Designing a minibinder against a Bradyrhizobium response regulator

How do you cover an exposed phenylalanine when it sits among charged and polar side chains? That is the problem posed by this site on our target, a response regulator from an unclassified Bradyrhizobium. A binder has to bury the nonpolar surface while giving the polar groups something in return for the water they lose.

Here is the target: MEVRHERVDEQWVLLAENDVLLRSHLAQYLRDCGYKVAEAISAYEAITILNRNHPGIEAVISNVEIAGDGFGLSQWLRHNRAGLPILLTGTAQRAADAASQLCRRGSAATASESPDILLRRIQQALANRKAANASGRA

And here is our starting minibinder, 80 residues long: MTFMEKAKALFEDFMKAQKKHGEEKKRLLEETLKRTKELVEEIEKAGVPDGPKAKRAYEDAKNYAKDMIKVIETTLAEMQ

Backbone model:
């Protein structure tokens, strides 16, 4: 027997982020805080997830520069999911800060790493990709 | 141009600025911030139009621009 209403502690976040490195680190951080994470790489995919009547999504983190525009996604939420907060980001630092803000409301908030450690890991992964790209061009 | 079209043009300027570095990026973000604040003032001065569709378009453009102001301000604060 599946008793869905007994999963009152199941908390979902929708993470709209095109950069695979940034998205994977943010998603894992949020999962470590106790969230379930739905991932999207565009405003269109985010809206598709929301339209599938995903009842547990409590918040959205969206990079403003995703395809279909994160400010446009924010407008769509105002009209179609008016009570659903969105945290708009534009940098890895803002994204880590946004994830940290949501982490404080997660069921495992005390088990999560600090936002500074998250940001450092993201920055290292991005730097490693940049170095690999530069080596390939050389 | 509609208010929303003006706001989206400023978002394109924001994205161009984000591709720059150092003082040039900071200058372009500050210019975009100024123009986006001017757009909000222009929208508010025009006043809320009659009719539900026009009112919705007005509110959408204003909110879009205000959200962009917040993001630009945060980005500039990180550069300080």

Every structure we discuss, and every effect of a mutation on binding, is computed rather than measured.

The binder uses its first and third helices. Its F11, Y64, D67, M68 and V71 surround the target's F71. Helix 1 also reaches the target's E65, while helix 3 runs from the target's H79 and R78 across to T91. Take care with the numbers, since the binder has Y64 and V71, and the target has V64 and F71.

We begin on helix 3 with D60F, which is predicted to bind about as tightly as the starting design. The aspartate hydrogen-bonds to the target's H79, whereas the phenylalanine leaves H79 and lies against Q75. With a few contacts shifting elsewhere, the trade seems to come out even, and we keep the aspartate.

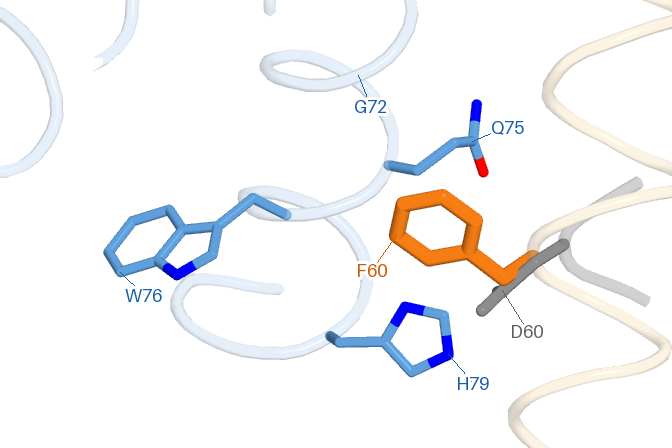
D60F beside target G72, Q75, W76 and H79, with the old side chain gray, the new one orange and target residues blue. Throughout, dashed lines are the polar contacts of just the one model drawn; the discussion ignores those that don't recur across predictions.

For Y64F, in the middle of helix 3, the predicted affinity declines sharply. The tyrosine hydrogen-bonds to the target's D69 and rests against D69, F71 and Q75. Phenylalanine keeps only F71, and the binder's Q18 also loses its hydrogen bond to the target's E65. The hydroxyl appears to be an important anchor, so tyrosine stays.

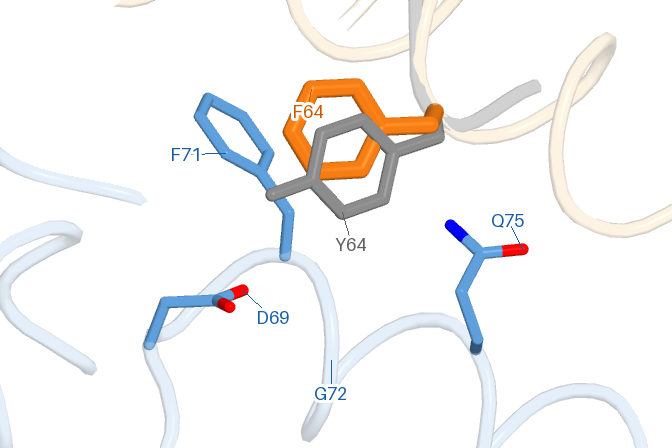
Y64F with target D69, F71, G72 and Q75.

When introduced into this binder, D60S improves predicted binding. Serine keeps the hydrogen bond to the target's H79 without pressing against it, and the binder's Y64 gains a contact with the target's G72. A small, neutral partner may suit this histidine better than a carboxylate does. This variant becomes the best design so far, and we build on it.

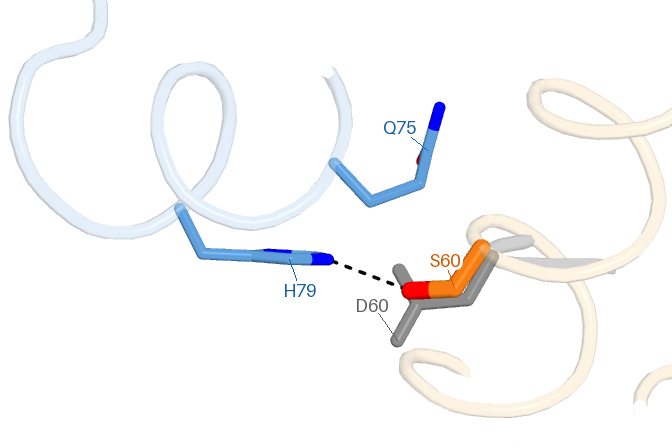
D60S with target Q75 and H79.

One turn along the helix, N63S reduces modelled engagement of the target. The asparagine lies against the target's R78, while serine hydrogen-bonds to both Q75 and R78. That looks like a gain, so the contacts don't explain the result. We keep the asparagine.

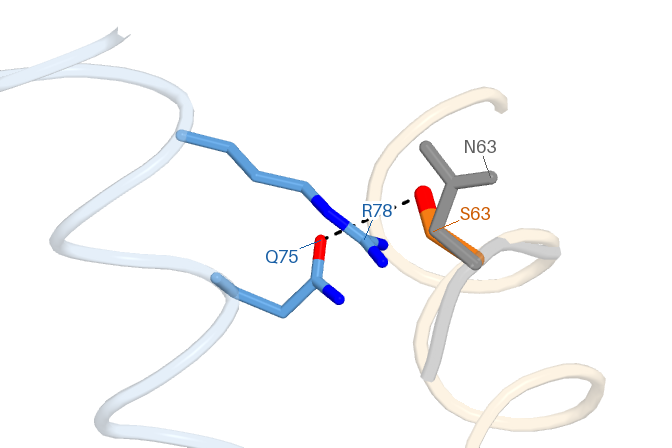
N63S with target Q75 and R78.

The N63G variant is expected to bind about as tightly as the best design so far. Glycine only grazes the target's Q75 and R78, and the binder's Y64 loses touch with Q75. The asparagine side chain seems to contribute little, but a tie leaves our design unchanged.

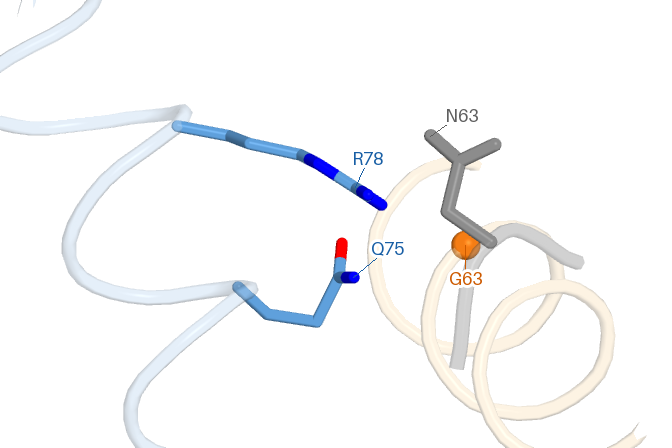
N63G with target Q75 and R78.

For F14L, over on helix 1, the computed affinity holds steady. The phenylalanine covers the target's V64 and E65, and leucine meets F71 instead. The binder's Q18 also loses its hydrogen bond to the target's G90 backbone. Perhaps the new nonpolar contact offsets the losses. We stay with F14.

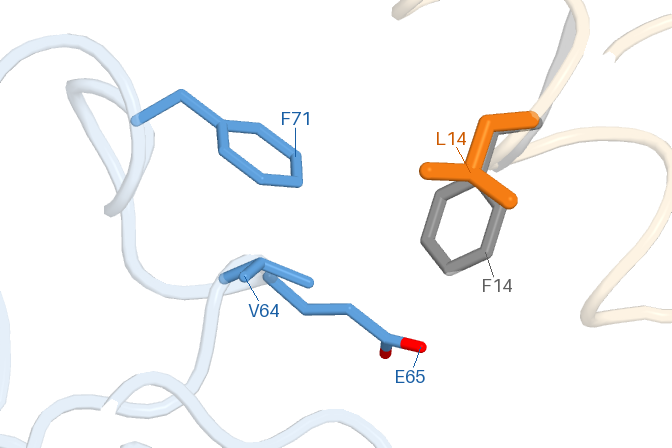
F14L with target V64, E65 and F71.

Introducing R56L on helix 3 has no clear effect on predicted binding. In the best design so far, the arginine simply leans on the target's H79, and leucine does the same. The positive charge appears dispensable, though removing it gains nothing, and R56 remains.

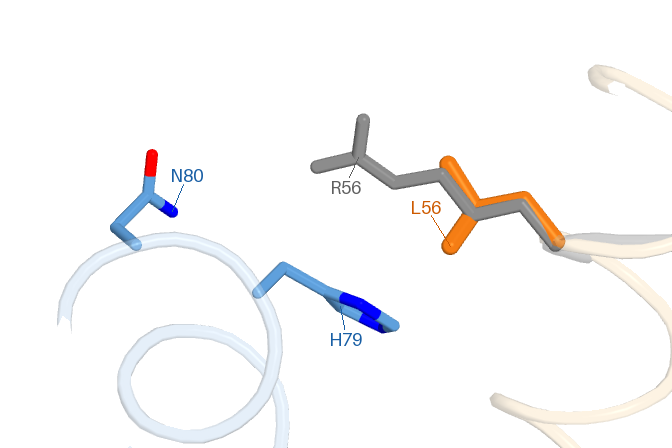
R56L with target H79 and N80.

With V71K, further along helix 3, modelled engagement is greatly reduced. The valine sits against the target's V64 and F71, and with lysine there the binder cannot be placed on the target with confidence. A long, charged side chain probably cannot be buried against this nonpolar patch, so we keep valine.

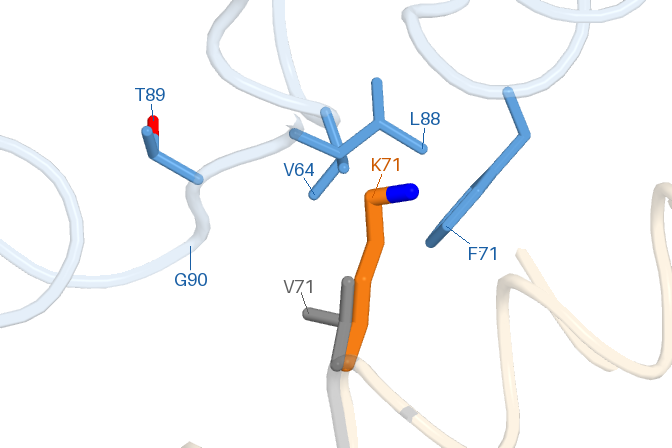
V71K laid onto the earlier design's pose, with target V64, F71, L88, T89 and G90.

The complex with the D67Q variant is predicted to be far weaker than with the best design so far. This helix 3 aspartate forms a salt bridge with the target's R78, hydrogen-bonds to S74 and touches F71 and L88. The variant has no reliable pose to inspect, but glutamine is longer and neutral, so it presumably cannot reproduce that network. D67 stays.

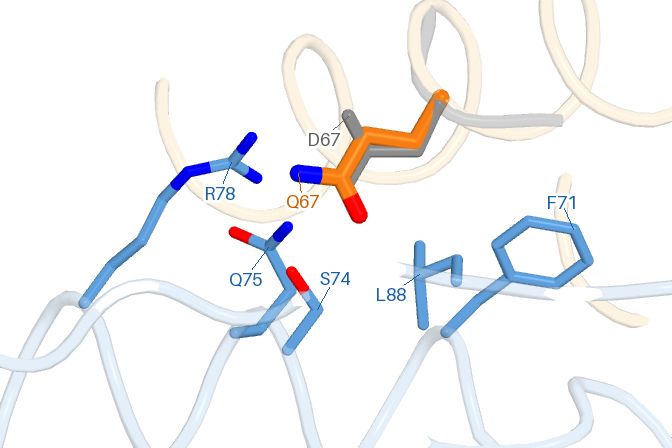
D67Q laid onto the earlier design's pose, with target F71, S74, Q75, R78 and L88.

For T75I, near the end of helix 3, the predicted affinity improves. Threonine only brushes the target's T91, whereas isoleucine settles against it. The larger nonpolar side chain probably fills spare room, enough to outweigh two lost contacts, the binder's F11 with the target's V64 and its F14 with the target's E65. The best design so far now carries D60S/T75I.

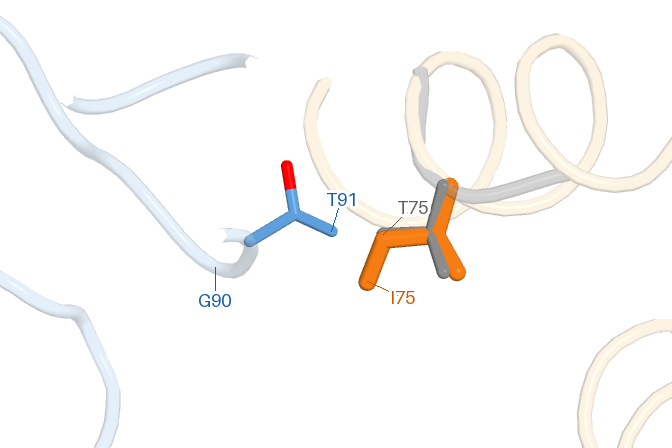
T75I with target G90 and T91.

Introduced into this new background, N63S has essentially no effect on predicted binding. Serine again hydrogen-bonds to the target's Q75 and R78, and this time it also retains the asparagine's packing against R78. That is an uncertain explanation for the milder result, since glycine managed with hardly any packing. We leave N63 in place.

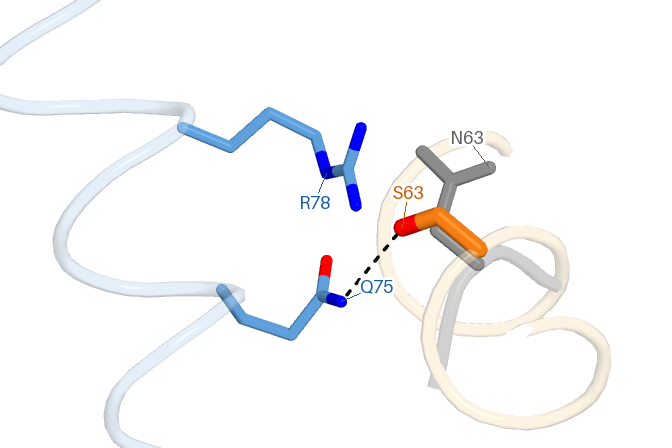
N63S beside target Q75 and R78.

With N63Q, modelled engagement is comparable to that of the best design so far. The longer amide reaches the target's Q75 as well as R78, but the extra contact brings no evident benefit, and we don't adopt it.

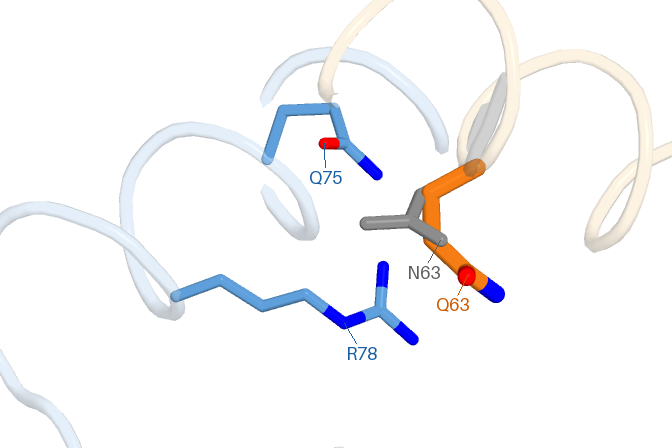
N63Q with target Q75 and R78.

The N63D variant is expected to bind about as tightly as the best design so far. You might anticipate a salt bridge with the target's R78, yet the aspartate merely rests against it, as asparagine does. Perhaps the binder's D67 already satisfies that charge. Asparagine stays.

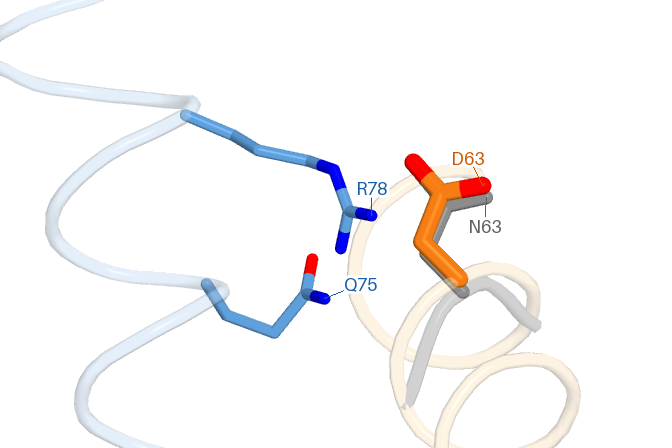
N63D with target Q75 and R78.

For Y64V, the computed affinity falls steeply. The tyrosine now spans the target's D69, F71, G72 and Q75, while valine reaches only F71 and cannot hydrogen-bond to D69. Keeping a hydrophobic side chain here is apparently not enough, and we retain tyrosine.

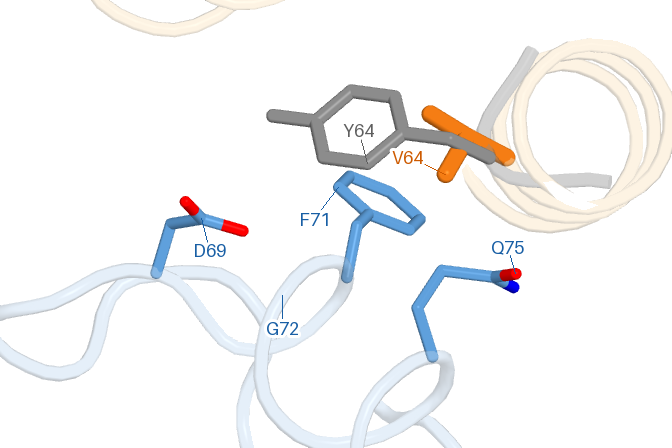
Y64V with target D69, F71, G72 and Q75.

Introducing S60T makes little difference to predicted binding. Threonine preserves the serine's hydrogen bond to the target's H79 and adds a contact with Q75, while the binder's K8 gains a salt bridge to the target's D69. Either small hydroxyl side chain seems to serve, and we continue with serine.

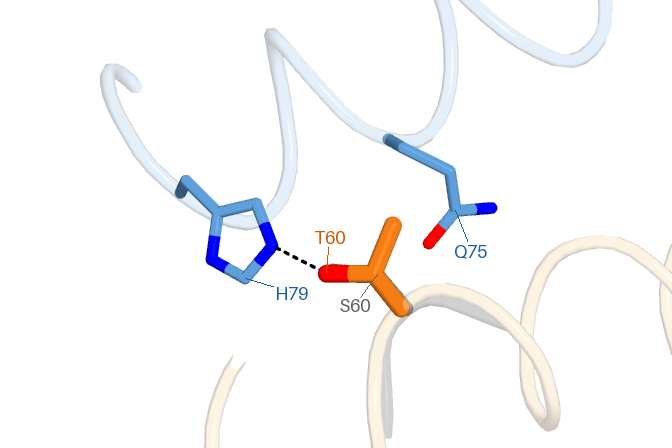
S60T with target Q75 and H79.

With Q18F, on helix 1, modelled engagement is reduced. The glutamine hydrogen-bonds to the target's E65 and to the backbone of G90. Phenylalanine touches both residues but can bond to neither, which probably leaves their polar groups covered and without partners. We keep glutamine.

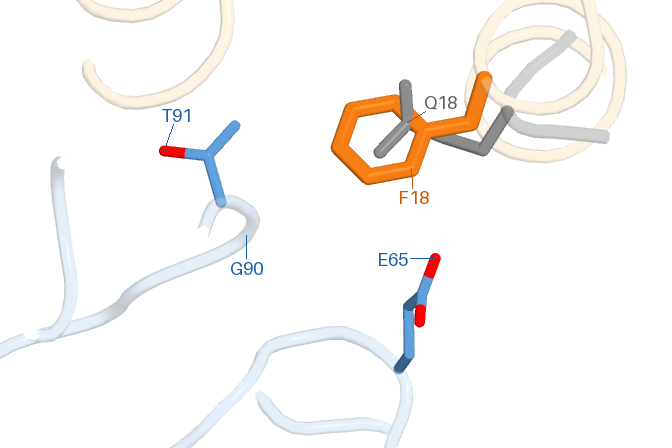
Q18F with target E65, G90 and T91.

Made on top of D60S/T75I, Y64F gives a complex predicted to be much weaker than that of the best design so far. This time the ring keeps all of the tyrosine's packing, against the target's D69, F71, G72 and Q75. Only the hydrogen bond to D69 disappears, which points to the hydroxyl as the feature that matters. Y64 is retained.

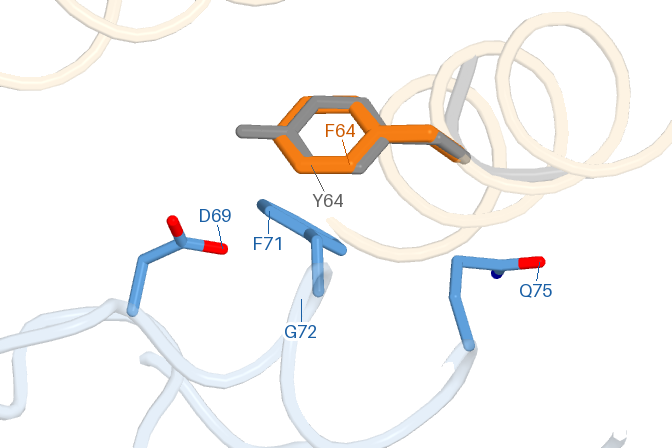
Y64F beside target D69, F71, G72 and Q75.

For D67Q in the same background, the predicted affinity drops a long way. Once more no trustworthy bound arrangement emerges. The isoleucine at binder position 75 apparently cannot make up for the aspartate's links to the target's S74 and R78, so we keep D67.

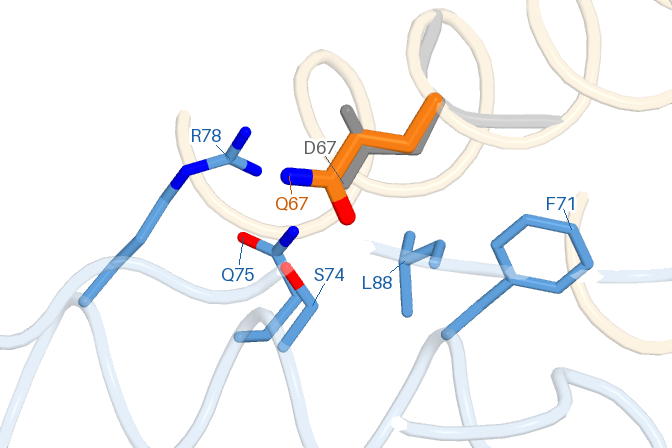
D67Q overlaid on the earlier design's pose, beside target F71, S74, Q75, R78 and L88.

When introduced into helix 1, F11K leaves predicted binding about the same. Lysine lies against the target's D69 and F71 just as phenylalanine does, with no salt bridge, and the binder's F14 gains a contact with the target's F71. That contact and the lysine's hydrocarbon stem may together stand in for the ring. The mutation is not carried forward.

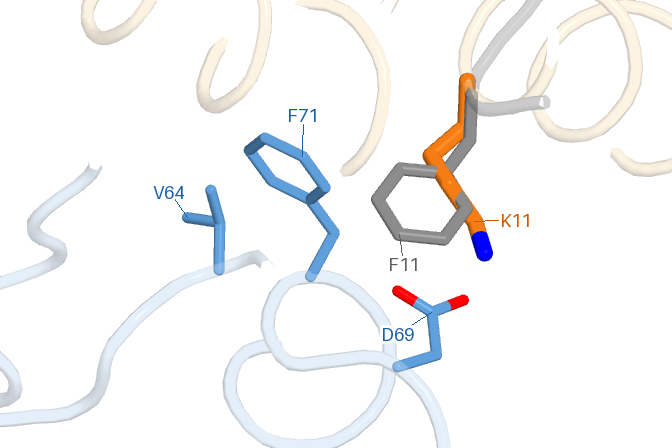
F11K with target V64, D69 and F71.

The best design overall is therefore D60S/T75I. Its interface is modelled with confidence, and it is predicted to bind far better than the starting design.

Here is its sequence: MTFMEKAKALFEDFMKAQKKHGEEKKRLLEETLKRTKELVEEIEKAGVPDGPKAKRAYESAKNYAKDMIKVIETILAEMQ

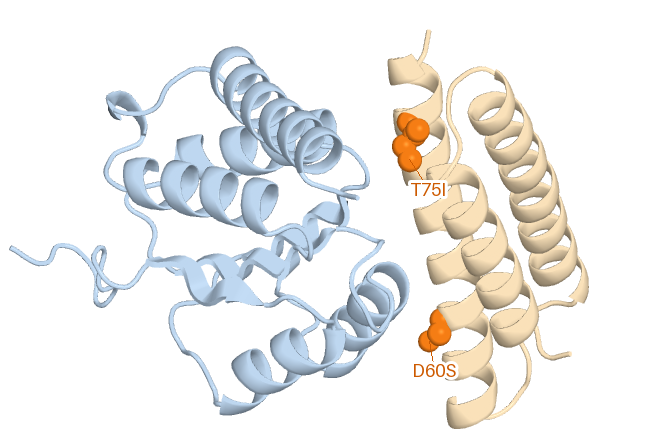
The whole final complex, with the target pale blue, the binder pale orange and the side chains changed by D60S/T75I as orange spheres.

So what does this target want from a binder? The predictions favor a core on helix 3 that covers the target's F71 and satisfies the polar groups around it. That means tyrosine at binder position 64, bonding to the target's D69; aspartate at 67, pairing with the target's S74 and R78; and a compact nonpolar residue such as valine at 71. Around that core, they favor glutamine at 18 for the target's E65 and G90, a small hydroxyl side chain at 60 for its H79, and isoleucine at 75 against its T91.

Binder positions 11, 14 and 56 each tolerate the one replacement tried, and 63 tolerates most, though extra contacts there bring no predicted gain. What the predictions tell us to avoid is removing the hydroxyl at 64, exchanging the carboxylate at 67 for a longer amide, pushing lysine into the nonpolar patch from 71, or putting an aromatic ring in place of the hydrogen bonds at 18.